# Nanobody recognition of a bacterial molybdopterin synthase sulfur carrier subunit

The target, the molybdopterin synthase sulfur carrier subunit: MGVKVIIPTPLRQYADKNASVVVEGKTVDEVMQNLTALHGELKRHLYGEDGKLRRFVNIYRNEEDIRYLEKENTPVKDNDVLNIVPSIAGGNIHFGNEAVLPGIPGRK

The starting nanobody, numbered sequentially along its chain: EVQLVESGGGLVQAGGSLRLSCAASGSISSIFLTGWYRQAPGKQRVVVASIFDDGITDYSNSVKGRFTISRDNAKNTVYLQMNSLKPEDTAVYYCWLIYEDDADYWGQGTQVTVSS

Folding the sequences together gives this model.
Amino acid sequence: MGVKVIIPTPLRQYADKNASVVVEGKTVDEVMQNLTALHGELKRHLYGEDGKLRRFVNIYRNEEDIRYLEKENTPVKDNDVLNIVPSIAGGNIHFGNEAVLPGIPGRK
Amino acid sequence: EVQLVESGGGLVQAGGSLRLSCAASGSISSIFLTGWYRQAPGKQRVVVASIFDDGITDYSNSVKGRFTISRDNAKNTVYLQMNSLKPEDTAVYYCWLIYEDDADYWGQGTQVTVSS
């Protein structure tokens, strides 16, 4: 089946205008690598030239911020949901349709 | 050292227009992503419009078709043209920008008030 990855509104043009993409992988890192392999322009907007996620890009697994789990090594399984949430002002403001994700710490 | 100067806010009648400007100075990097967010009294802050360095734009559903974001790279300035204004657009509008090196900044805000 795979992991559902929700694409933030400003980046959906780089995912064939889909709001989500189902991608296989056993960790967040594997899912993100497979996602960006399917959508090369999306990679430029999520990752810097150093190969790291851009600092304004946050990832949540099932509403849990992966920074408080195992980061990109966080395990995932089929039917998990990854939410890519761009944010500014120290993580307090999220792009898109005003979605405020449950379980977000609100800082750092 | 980076400074953002917002302007163009004010009081306007419903149906009217305003153009917000945000000029960035002190930057030695290029702006990767920039835009505007707003906060109305008693409401959460929401991103209104954004524009990438490649010209791709995005808008919240509440402003789509009425607001237009643009940028003038020669002046390091981002604009928000706000047409067909409604009382629900009343808020403090903040510009923000993210440079290619991931440094982010935001302004102090400009008040927009739309009277019925």

All structures and binding effects described here were computed, and none was measured.

## Step 1: F52L and D54V

With F52L and D54V, both in CDR2, computed binding went far down. In the starting design, which remained the reference, F52 lay against target L11 and H45, and D54 hydrogen-bonded to target Y14. Leucine offers less surface and valine cannot form that bond, but the variant had no reliable pose and neither loss was isolated.

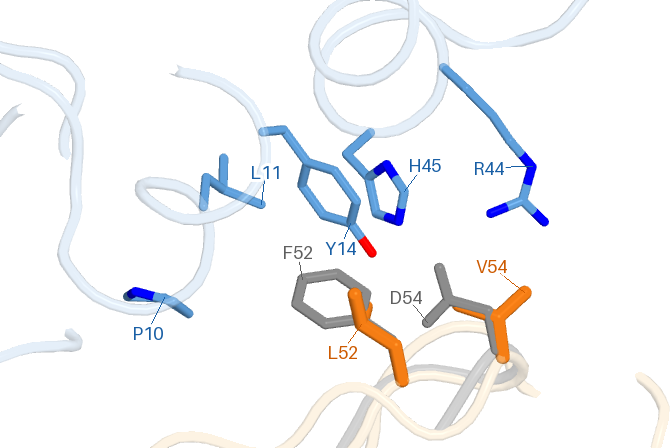
Overlay of F52L and D54V near target L11, Y14 and H45, with old side chains gray, new ones orange and target residues blue. Here and below, any dashes link polar atoms that lie close in one sampled model; the description keeps to bonds found in a majority of the models.

## Step 2: A103S

The CDR3 mutation A103S raised predicted affinity and became part of the reference. Alanine had made no lasting contact, and serine only grazed target R55. A hydroxyl may suit this polar edge, although so faint a contact hardly explains the gain.

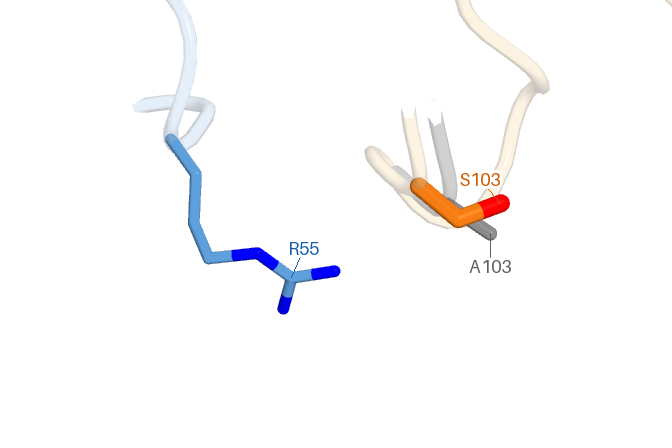
A103S beside target R55.

## Step 3: L33W

L33W, in CDR1, scored far below the reference and was dropped. Leucine had rested on target F56, whereas the tryptophan variant could not be placed with confidence. The bulky indole was perhaps hard to accommodate with the rest of this binder unchanged.

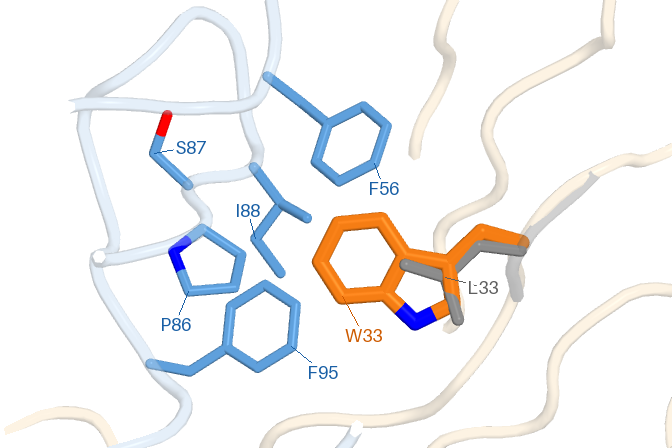
Overlay of L33W near target F56, P86, I88 and F95.

## Step 4: S50G, D53R, D102N and S103G

Combining S50G and D53R in CDR2 with D102N and S103G in CDR3 made the modelled interaction much weaker, and the set was discarded. The binder adopted a different pose. D53 had formed a salt bridge with target R44, so arginine put like charges together. N102 still reached target R54 and R55 and added hydrogen bonds to target D50 and the K52 backbone, while the glycines touched little or nothing. Charge repulsion was a plausible cause, though it was not tested alone.

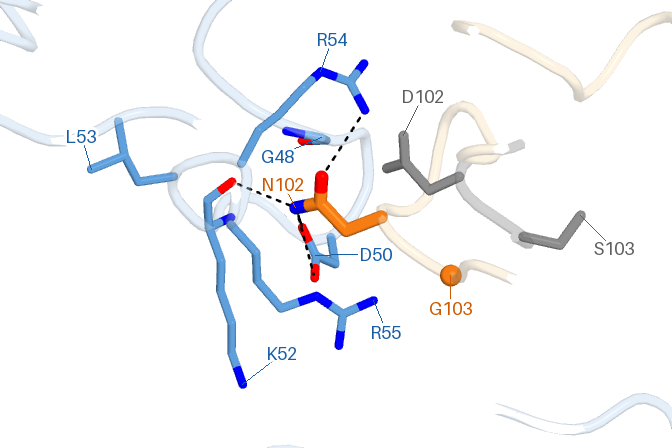
Overlay of D102N and S103G near target D50, K52, R54 and R55.

## Step 5: F52W, D58E, I98V and D104L

F52W and D58E in CDR2, together with I98V and D104L in CDR3, were predicted to be very harmful and were not kept. No dependable pose emerged. In the reference, F52 had met target P10, L11 and H45, D58 had met T9 and P10, and I98 had covered F56, while D104 brushed the I88–G90 loop. Crowding at 52 or lost packing at 98 could each have contributed.

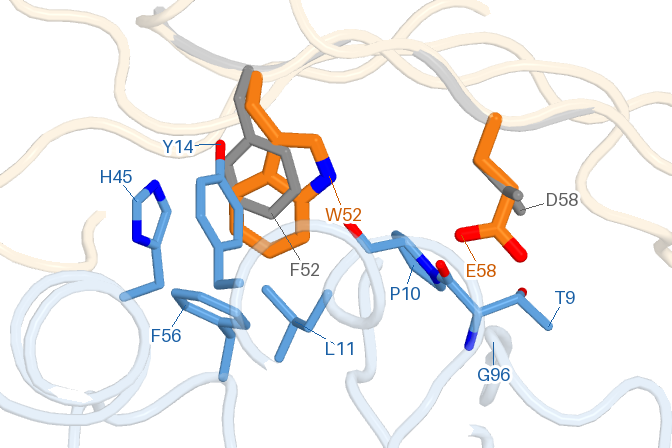
Overlay of F52W and D58E near target T9, P10, L11 and H45.

## Step 6: F32T

F32T in CDR1 sent computed binding sharply down, so phenylalanine stayed. Its ring had lain against target R44, H45, R54 and F56. Threonine reached only F56, and the pose shifted. A broad aromatic face can pack against both rings and arginine side chains, which probably explains why a small polar residue was a poor substitute.

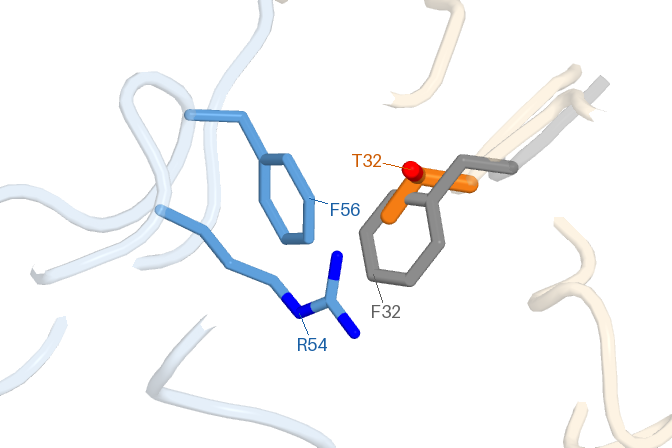
Overlay of F32T near target R54 and F56.

## Step 7: F52Q and D58Y

The CDR2 pair F52Q and D58Y scored far below the reference, which was retained. The model gave no trustworthy pose. Glutamine removed the ring that had met target P10, L11 and H45, while tyrosine added bulk beside target T9 and P10. Their effects could not be separated.

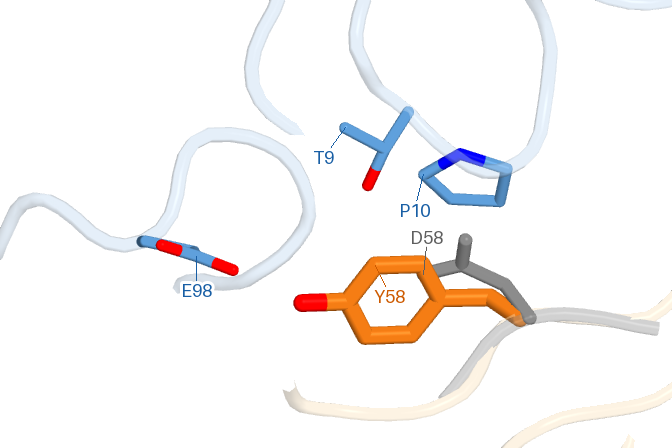
Overlay of D58Y near target T9 and P10.

## Step 8: L33W and D58Y

When L33W was paired with D58Y, the modelled interaction got stronger, and both mutations entered the reference. Where leucine had touched only target F56, W33 also reached P10, P86, I88 and F95. Y58 kept the aspartate's contacts with target T9 and P10, added F95 and hydrogen-bonded to the backbone of G96. In the framework, binder Y37 gained contact with target A89, and binder R45 bonded to the backbones of A89 and N92, although binder W96 lost touch with F95.

The same tryptophan had been predicted to be very harmful in step 3, so its effect depended on position 58. The two rings may have jointly organized the hydrophobic surface around target P10 and F95. D58Y was never tried alone.

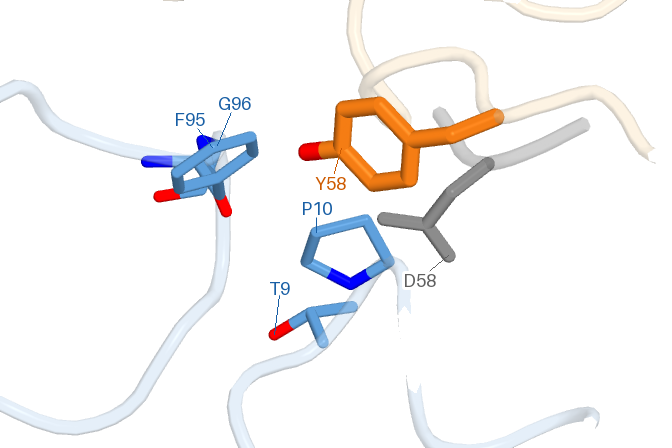
D58Y with target T9, P10, F95 and G96.

## Step 9: D101S

D101S in CDR3 was predicted to be harmless, scoring about level with the reference, and was not adopted. Aspartate had only skimmed target R55, and serine made no steady contact. Binder E100 also lost a backbone hydrogen bond to target R54. The charge at 101 appeared to matter little.

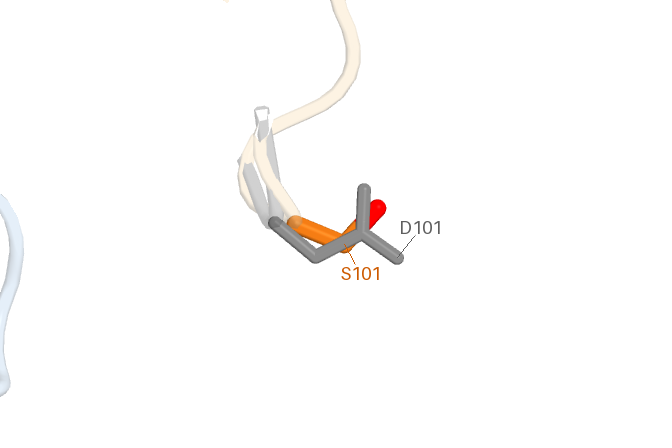
D101S, with no target residue close enough to be drawn.

## Step 10: D54S

Predicted affinity was lower with the CDR2 mutation D54S, and aspartate was retained. Serine preserved the hydrogen bond to target Y14 but no longer packed against it. Farther away, binder R45 lost its bonds to the backbone of target A89, N92 and H94, while binder W96, D102 and D104 gained some packing. Keeping the local hydrogen bond was apparently not enough, perhaps because the larger, charged aspartate also helped seat the binder.

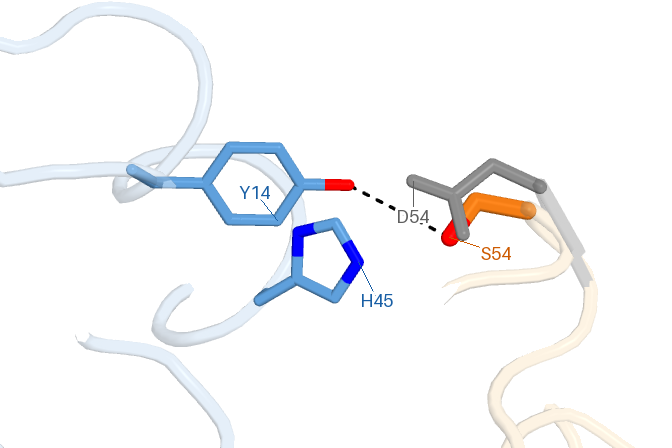
D54S beside target Y14 and H45.

## Step 11: F32Y, W33M, Y58W and W96G

Computed binding fell steeply with F32Y, W33M, Y58W and the CDR3 mutation W96G, leaving the reference unchanged. The variant lacked a credible pose. Methionine replaced the indole spanning target P10, F56 and F95, glycine removed the ring on target I88, and W58 lacked tyrosine's hydroxyl. With the ring at 32 altered too, no single cause could be assigned.

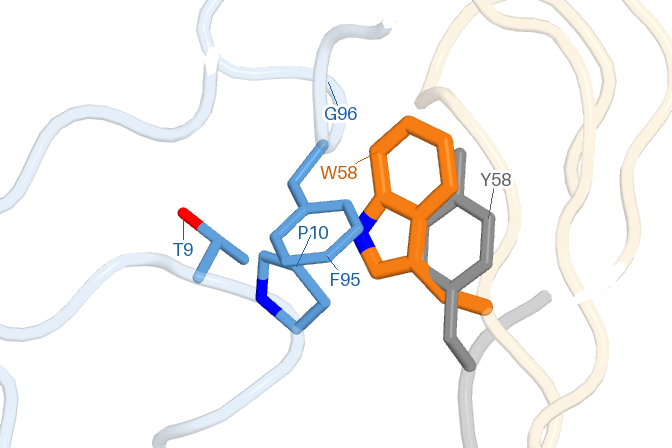
Y58W with target T9, P10, F95 and G96.

## Step 12: F52M, D53E, Y58D and D102I

A variant carrying F52M, D53E, Y58D and D102I scored far below the reference and was set aside. Its placement was uncertain. Methionine replaced the ring against target L11, Y14 and H45, glutamate lengthened the acid facing target R44, and isoleucine could not keep the salt bridge to target R54. Y58D also recreated the W33 and D58 pairing of step 3, which may have been enough by itself.

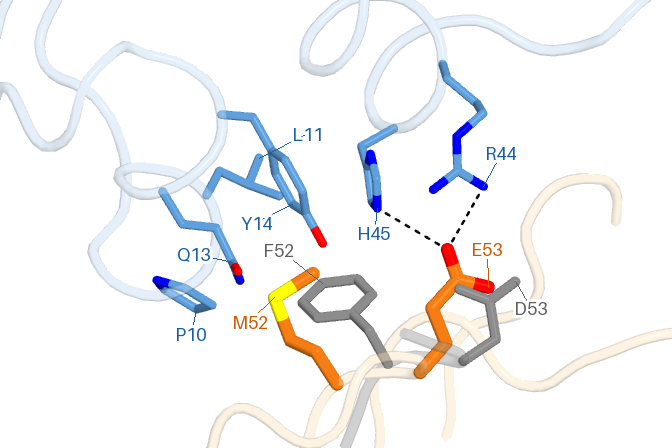
F52M and D53E near target L11, Y14, R44 and H45.

## Step 13: S30N, I56V, T57S and Y99E

With S30N in CDR1, I56V and T57S in CDR2, and Y99E in CDR3, computed binding went up, and this variant became the reference. V56 lay against target Q13 and Y14 as isoleucine had, and S57 kept the backbone hydrogen bond to Q13. Positions 30 and 99 had no stable target contact before or after. The contacts therefore did not explain the gain, and no one mutation could be credited.

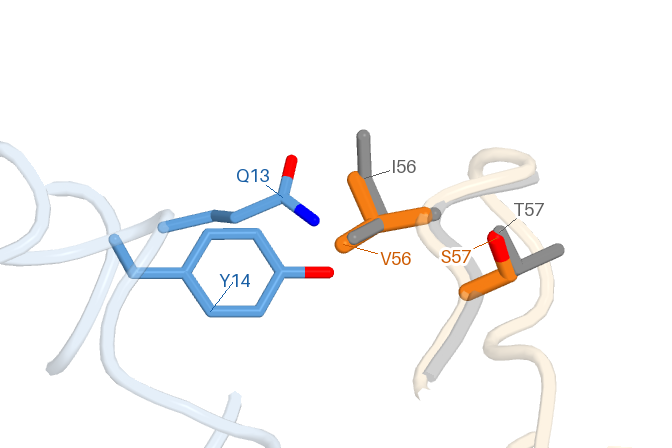
I56V and T57S beside target Q13 and Y14.

## Step 14: N30D, S57Q, Y58F and D102K

The modelled interaction got weaker with N30D, S57Q, Y58F and D102K, so none was carried forward. Position 30 stayed clear of the target, and Q57 kept the backbone bond to target Q13. F58 preserved the ring packing but lost the hydrogen bond to target G96. D102 had been salt-bridged to target R54 and bonded to R55, whereas lysine scarcely reached R55. Binder E100 also lost its salt bridge to target R44. Both the missing hydroxyl and a positive charge among arginines were plausible costs.

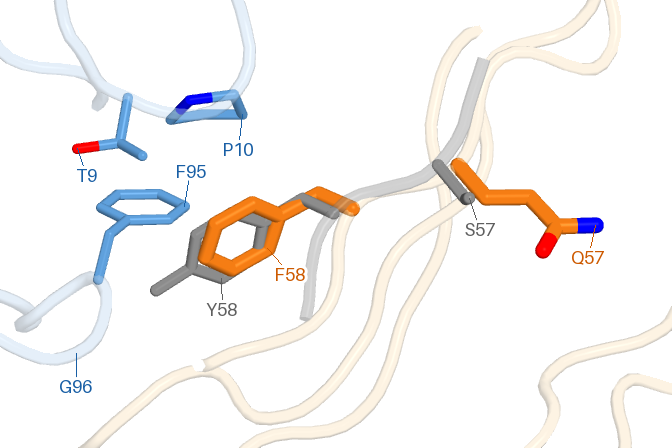
Y58F and S57Q, shown with target T9, P10, F95 and G96.

## Step 15: W33I

W33I alone was predicted to be very harmful, and tryptophan stayed. Isoleucine touched only target F56, giving up P10, P86, I88 and F95. Binder W96 regained contact with F95, but framework Y37 and Q44 lost their hold on target A89 and H94, respectively. A compact aliphatic side chain seemed unable to span this patch.

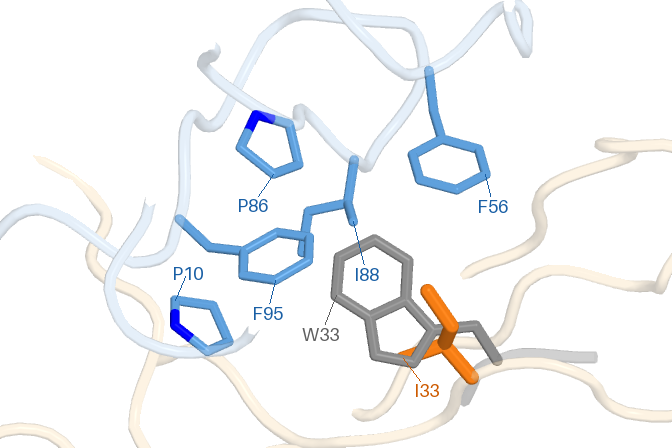
W33I with target P10, F56, P86, I88 and F95.

## Step 16: N30T and W33F

N30T with W33F left predicted affinity much lower, and the reference stood. Position 30 again made no steady contact. F33 retained target F56, I88 and F95 but missed both P10 and P86. Binder I98 and D104 also lost contact with target I88, and D104 lost its bond to the A89 backbone. Taken with step 15, this suggested that the reach of the indole mattered beyond aromatic character, although N30T was not excluded as a contributor.

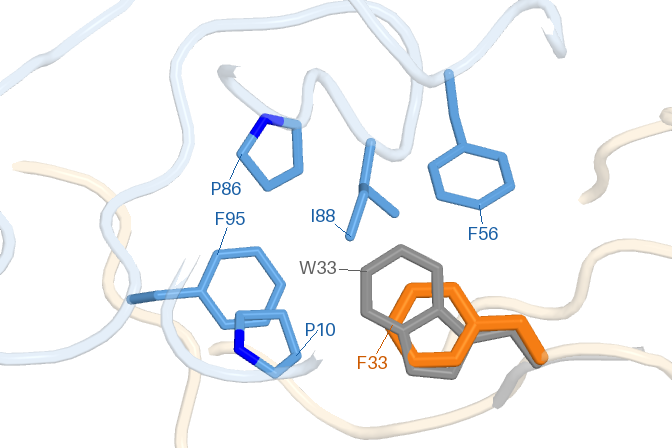
W33F with target P10, F56, P86, I88 and F95.

## Step 17: F32I, D53N, Y58L and W96Y

Together, F32I, D53N, Y58L and W96Y scored far below the reference and were rejected. No convincing pose was found. The set removed the rings at 32 and 58, neutralized the partner of target R44, and shrank the side chain lying on target I88 and A89. Any of these could have contributed.

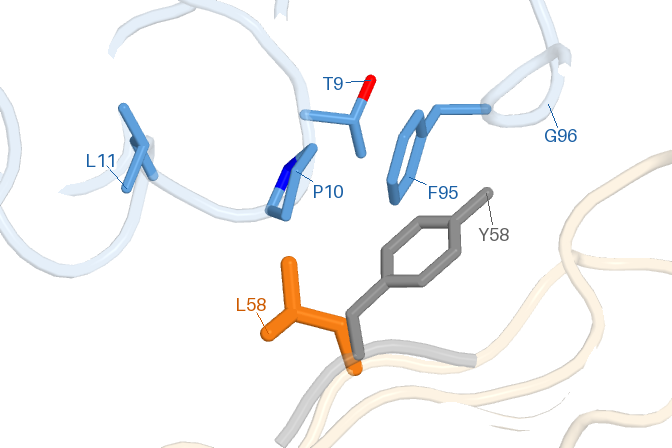
Overlay of Y58L near target T9, P10, F95 and G96.

## Step 18: F32N, F52I, D54H and I98K

F32N, F52I, D54H and I98K drove computed binding far down, and the reference was kept. The pose was again unresolved. The rings flanking target H45 were gone, histidine replaced the partner of target Y14, and lysine brought a charge to a position that had packed against hydrophobic target F56 and I88. Their separate costs remained unknown.

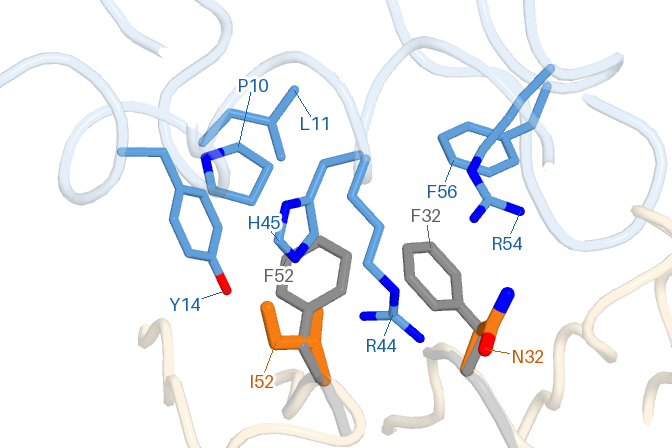
Overlay of F52I and F32N near target L11, Y14, R44, H45, R54 and F56.

## The resulting design and what the target favors

The best design was the reference from step 13, carrying S30N, L33W, I56V, T57S, D58Y, Y99E and A103S. Its predicted affinity was far higher than that of the start, and its interface was modelled with confidence.

Final sequence: EVQLVESGGGLVQAGGSLRLSCAASGSISNIFWTGWYRQAPGKQRVVVASIFDDGVSYYSNSVKGRFTISRDNAKNTVYLQMNSLKPEDTAVYYCWLIEEDDSDYWGQGTQVTVSS

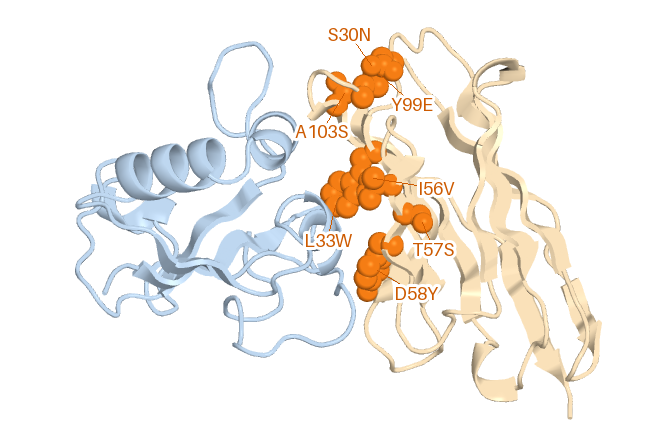
The final complex, with the target pale blue, the binder pale orange and side chains that differ from the start as orange spheres.

The predictions favored an aromatic center. Binder W33 spanned target P10, F56, P86, I88 and F95, but helped only alongside Y58, which covered P10 and F95 and bonded to G96. Binder F32 suited the surface of target R44, H45, R54 and F56. Every variant that replaced F52 scored far lower, though each carried other mutations. Binder W96, I98 and framework residues Y37, R45, V47 and W106 packed along the target loop from I88 to F95.

Around this center, the models favored acids: binder D53, E100 and D102 facing target R44 and R54, and D54 against target Y14. Position 101 tolerated serine, and serine was preferred to alanine at 103. The changes to avoid, by these predictions, were smaller side chains at 32, 33 or 54, tryptophan at 33 with aspartate at 58 and, on evidence from combined mutations only, positive charges at 53 or 102.